Mutating a helical minibinder against the S1 domain of exoribonuclease 2

The starting design is a 64-residue minibinder that lays two helices across the strands and loops of its target, the S1 motif domain of exoribonuclease 2 from Actinobacillus pleuropneumoniae serotype 7. All structures and binding outcomes here come from a model, and none has been measured.

Target sequence: AVEFDCEIADVSRGGVRAKVIANGAQIFVPFSTLHDKKEEMEFRPEEIALYIKGEKAYQIGQAVKVKLTEVRLETRSIVGNII

Starting binder sequence: SNEAREVKRRETRKILEKLRDMARKIARALFSGGISPGEREKYKRLLKNIAALMMQLRAELEEQ

Backbone model:
Amino acid sequence: AVEFDCEIADVSRGGVRAKVIANGAQIFVPFSTLHDKKEEMEFRPEEIALYIKGEKAYQIGQAVKVKLTEVRLETRSIVGNII
Amino acid sequence: SNEAREVKRRETRKILEKLRDMARKIARALFSGGISPGEREKYKRLLKNIAALMMQLRAELEEQ
Repeated sequence: AVEFDCEIADVSRGGVRAKVIANGAQIFVPFSTLHDKKEEMEFRPEEIALYIKGEKAYQIGQAVKVKLTEVRLETRSIVGNII
Repeated sequence: SNEAREVKRRETRKILEKLRDMARKIARALFSGGISPGEREKYKRLLKNIAALMMQLRAELEEQ
């Protein structure tokens, strides 16, 4: 599988923005791809982090590997999944 | 295994083709006009990101 080494650059209401370490390209990772139950997810803007089942799962500065899934012209974004 | 490597190469080539096709669409939109300055900047950022990913994938393909 084709994957990129990234660092989380932002966590916002809809997802995670990952920055490819080698070149700075930005890939968006929707929250829906990170967990299937919305009621178990809590975005905490003051920590720039996503909690899942009460535990911090994703946060700004975190190293992640991302697999590219698509380019969405309607949102002008490159979309991927954290693996 | 050689089969796993060849599958990865095929997948990489398919991703490169999709990225190149998308880059062409974005470039045409940028040159046709009728786009607000804010939308133009978003398209330029997207195109820059696509190009960076393509360069990385092409380099990886040549190393295999």

On the binder's first helix, Glu11 and Ile15 rest against target Val2, Leu19 meets target Leu68, and Met22 and Ile26 cover the patch formed by target Val71 and Leu73. On the second helix, Glu39, Lys42 and Tyr43 gather around target Arg76. Binder Leu46, Ile50, Leu53 and Leu57 then run along a hydrophobic surface that includes target Ile78 and Phe4, while binder Ala52 and Gln56 hydrogen-bond to target Asn23. Every mutation is in the binder, and each mutant is compared with the current lead, the best design up to that point.

Leu57Tyr is predicted to be highly damaging. Leucine here lies against target Phe4, and with tyrosine the model cannot place the binder with confidence. A plausible reading is that the larger, rigid ring does not fit where leucine does.

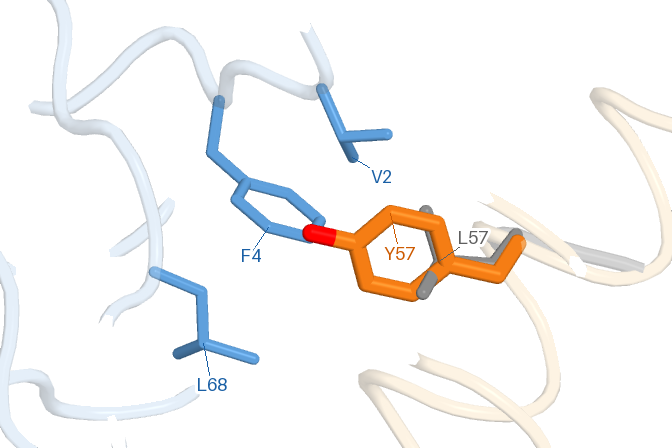
Leu57Tyr laid onto the earlier design's pose near target Val2, Phe4 and Leu68, with the old side chain gray, the new one orange and target residues blue. Only one of the repeated predictions is pictured each time, with dashes for its possible hydrogen bonds; some don't hold up in repeat predictions, and the text doesn't count them.

Gln56His is less likely to bind, by the model. Glutamine does two jobs, leaning on target Phe4 and hydrogen-bonding to target Asn23. Histidine can also form hydrogen bonds, but its ring may present them at an unsuitable angle. The mutant has no reliable pose in which to check this.

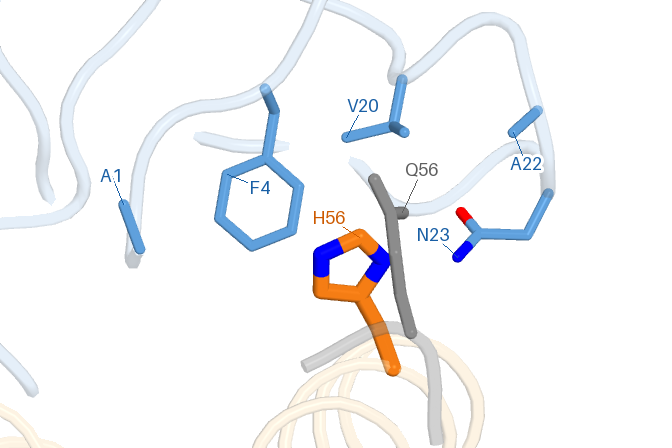
Gln56His beside target Ala1, Phe4, Val20, Ala22 and Asn23.

Gln56Ser is also predicted to be damaging, and its placement is again uncertain. Serine is polar but probably too short to reach both Phe4 and Asn23 on the target.

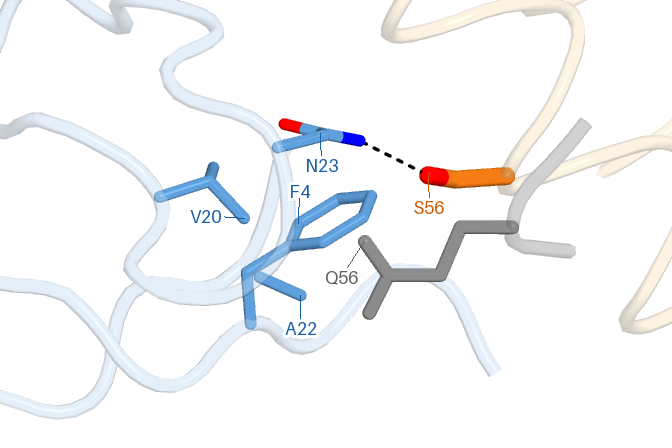
Gln56Ser beside target Phe4, Val20, Ala22 and Asn23.

Lys42Glu makes the design far more likely to bind, by the model, and becomes the current lead. Lysine sits against target Arg76, putting like charges side by side. Glutamate keeps that contact and adds a salt bridge, so the gain probably comes from turning repulsion into attraction.

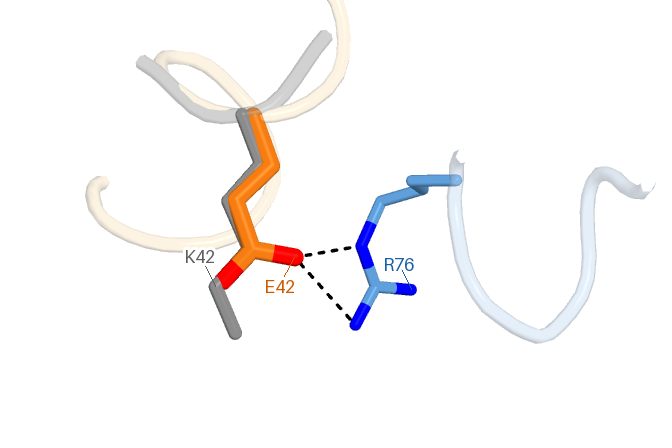
Lys42Glu next to target Arg76.

For Gln56Arg, the prediction is severe damage. Arginine still touches target Phe4 but loses the hydrogen bond to Asn23. The first helix also shifts its contacts: binder Glu11 and Ile15 leave target Val2 and binder Ile26 leaves target Leu73, while binder Thr12, Ile15 and Lys18 pick up target Val2, Leu68 and Val71, respectively. The new packing apparently does not make up for the losses.

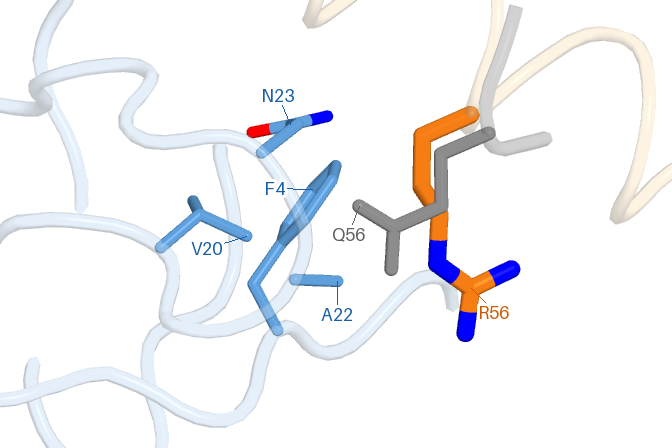
Gln56Arg with target Phe4, Val20, Ala22 and Asn23.

By the model, Asn49Leu is much less likely to bind. Asparagine rests on target Ala25, whereas the leucine mutant finds no dependable position on the target. This stretch of strand may prefer a small polar neighbor to a bulkier, greasy one.

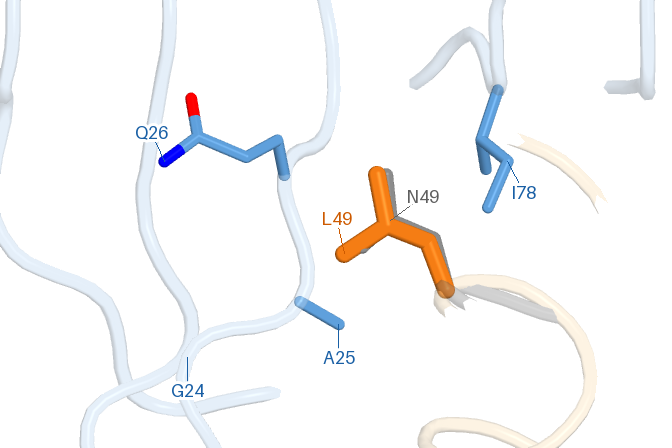
Asn49Leu laid onto the earlier design's pose, with target Gly24, Ala25, Gln26 and Ile78.

Met22Ser is predicted to be advantageous and joins Lys42Glu in the current lead. Methionine touches target Val71 and Leu73, while serine reaches only Val71. Losing a contact does not explain the gain, though a smaller side chain might let the helix settle more comfortably.

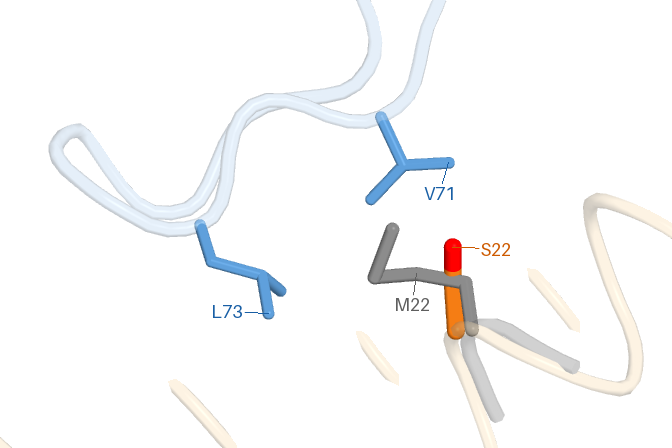
Met22Ser facing target Val71 and Leu73.

The combination Glu11Trp/Glu42Gly/Leu57Tyr is predicted to be very damaging. In the current lead, binder Glu11 touches target Ala1 and Val2, binder Glu42 pairs with target Arg76, and binder Leu57 meets target Phe4. The mutant cannot be placed reliably. Glycine cannot form the salt bridge and tends to weaken helices, and Leu57Tyr fares badly alone, so the effect of the tryptophan remains unknown.

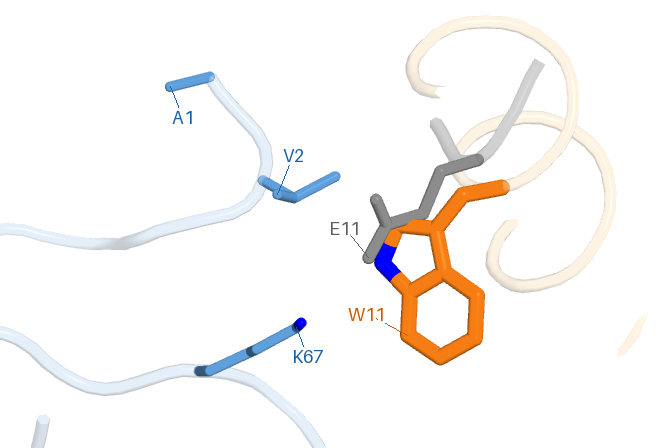
Glu11Trp near target Ala1, Val2 and Lys67.

With Leu57Phe, the model finds binding far less likely. Leucine's contact with target Phe4 gives way to an uncertain arrangement, as it does with tyrosine. Since phenylalanine lacks tyrosine's hydroxyl, the size or shape of the ring is the likelier problem in both cases.

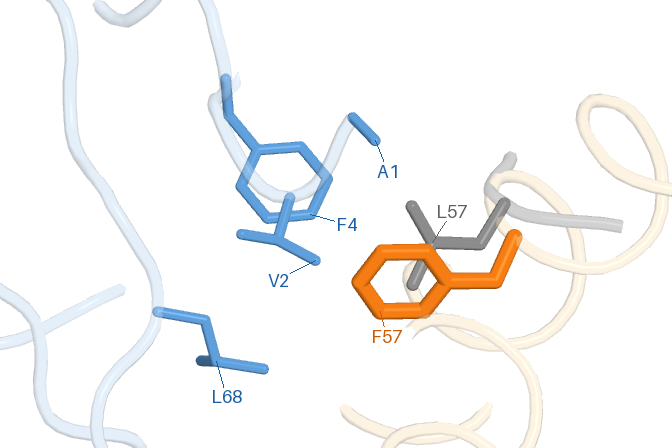
Leu57Phe with target Ala1, Val2, Phe4 and Leu68.

Gln56Ala is predicted to do serious damage. Alanine only grazes target Phe4 and Asn23, and its methyl group cannot make glutamine's hydrogen bond. Farther off, binder Glu11 loses its packing against target Val2, as does binder Leu46 against target Val71, suggesting that the glutamine helps seat the whole binder.

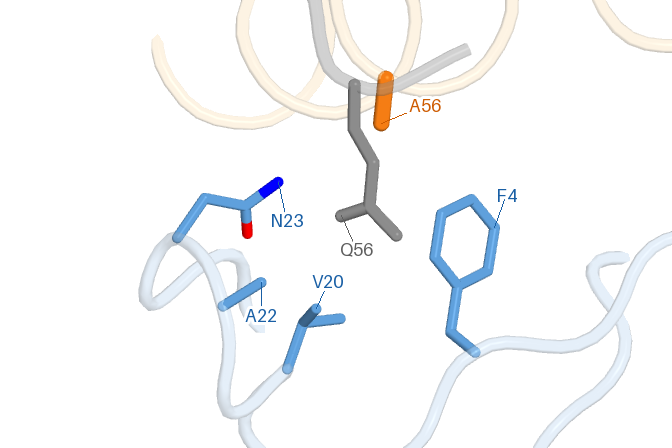
Gln56Ala near target Phe4, Val20, Ala22 and Asn23.

Ile26Glu leaves the design much less likely to bind, according to the model. Both side chains touch target Leu73, but glutamate brings a charge to a hydrophobic partner, and binder Ile50 loses the contact it has with target Val71 in the current lead. The likely cost is that of partly shielding a carboxylate from water with nothing to pair it with.

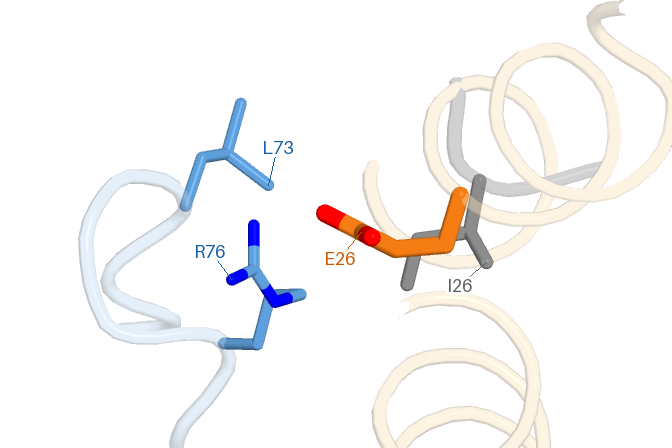
Ile26Glu beside target Leu73 and Arg76.

Glu3Leu is predicted to be tolerated, with essentially no change, and is not carried forward. Neither residue makes lasting contact with the target from this spot at the start of the first helix, which fits the neutral result.

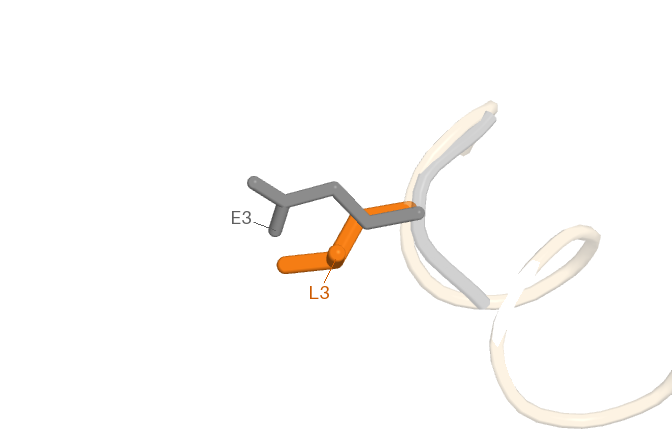
Glu3Leu, with no target residue close enough to draw.

Ile50Tyr comes out as strongly damaging in the prediction. Isoleucine nestles against target Val71 and Ile78 in the middle of the interface, and with tyrosine the model gives no trustworthy complex. There is probably too little room for a large ring.

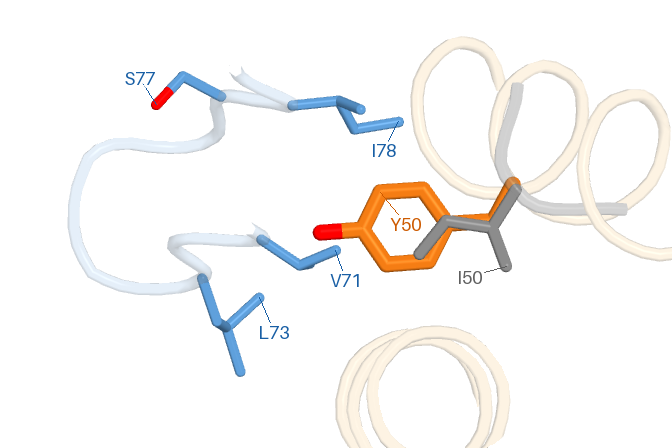
Ile50Tyr with target Val71, Leu73, Ser77 and Ile78.

Gln56Lys is far less likely to bind, by the model. Like arginine, lysine keeps the contact with target Phe4 and gives up the hydrogen bond to Asn23. Taken with histidine, serine and alanine, this suggests that the site needs glutamine's particular combination of reach and a neutral amide.

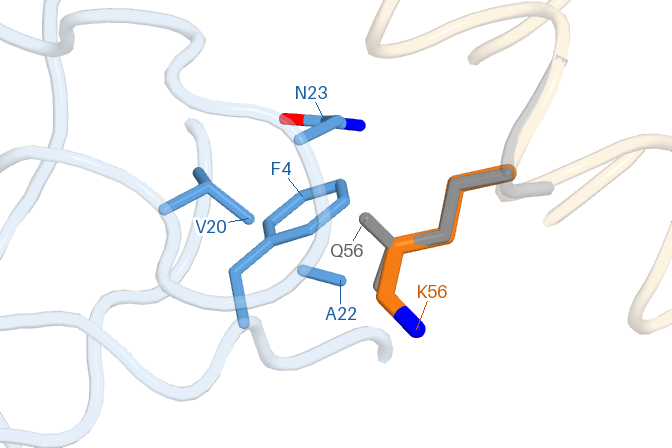
Gln56Lys alongside target Phe4, Val20, Ala22 and Asn23.

Lys8Arg/Asn49Asp/Ile50Val is predicted to be advantageous, and all three mutations enter the current lead. Binder Lys8 hardly reaches target Ala1 and Val2, whereas arginine hydrogen-bonds to the Ala1 backbone and lies against Val2. Binder Asn49, which by now touches target Ala25 and Gln26, becomes an aspartate that keeps the Ala25 contact and hydrogen-bonds to the Gln26 backbone. Binder Val50 retains isoleucine's contacts with target Val71 and Ile78. The new hydrogen bonds are a plausible source of the gain, but no single mutation can be credited.

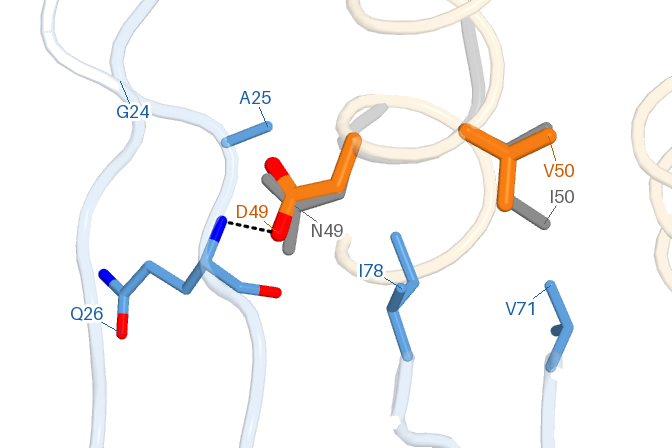
Asn49Asp/Ile50Val with target Gly24, Ala25, Gln26, Val71 and Ile78.

Pro37Lys/Tyr43Phe/Glu60Phe is about as likely to bind as the current lead, by the model, and is not kept. Binder positions 37 and 60 have no consistent target contact before or after. Phe43 keeps tyrosine's contact with target Arg76 and adds Leu73. Meanwhile binder Arg8 comes off target Val2, and binder Glu11 loses both its contact with target Ala1 and its hydrogen bond to the Val2 backbone. The gains and losses may simply cancel.

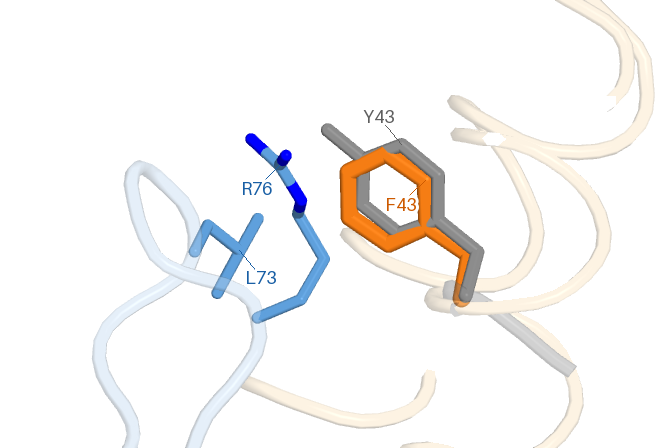
Tyr43Phe near target Leu73 and Arg76.

The best design overall is therefore Lys8Arg/Met22Ser/Lys42Glu/Asn49Asp/Ile50Val. By the model, it is far more likely to bind than the starting design, and its interface is predicted with confidence.

Final binder sequence: SNEAREVRRRETRKILEKLRDSARKIARALFSGGISPGEREEYKRLLKDVAALMMQLRAELEEQ

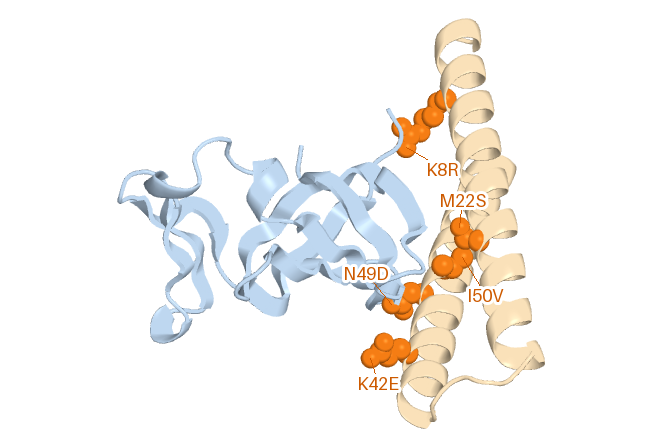
The whole final complex, with the target pale blue, the binder pale orange and the side chains that differ from the start as orange spheres.

Against this target, the predictions favor a core of aliphatic side chains. Binder Leu46, Val50, Leu53 and Leu57 cover target Val71, Ile78 and Phe4, while binder Ile15, Leu19 and Ile26 meet target Val2, Leu68 and Leu73. The case for positions 15, 19, 46 and 53 rests on modelled contacts alone, since they are never mutated. Position 26 appears to need a hydrophobic residue, yet nearby position 22 does better with a small serine than with methionine.

Around that core, the predictions favor well-matched polar groups: above all, glutamate at binder position 42 to pair with target Arg76, and glutamine at 56 to span target Phe4 and Asn23. Arginine at 8 and aspartate at 49, both bonding to the target's backbone, are favored as a set with valine at 50. The choices to avoid in the binder are aromatic rings at 50 and 57, a positive charge at 42, a negative charge at 26, leucine at 49 and giving up the glutamine at 56.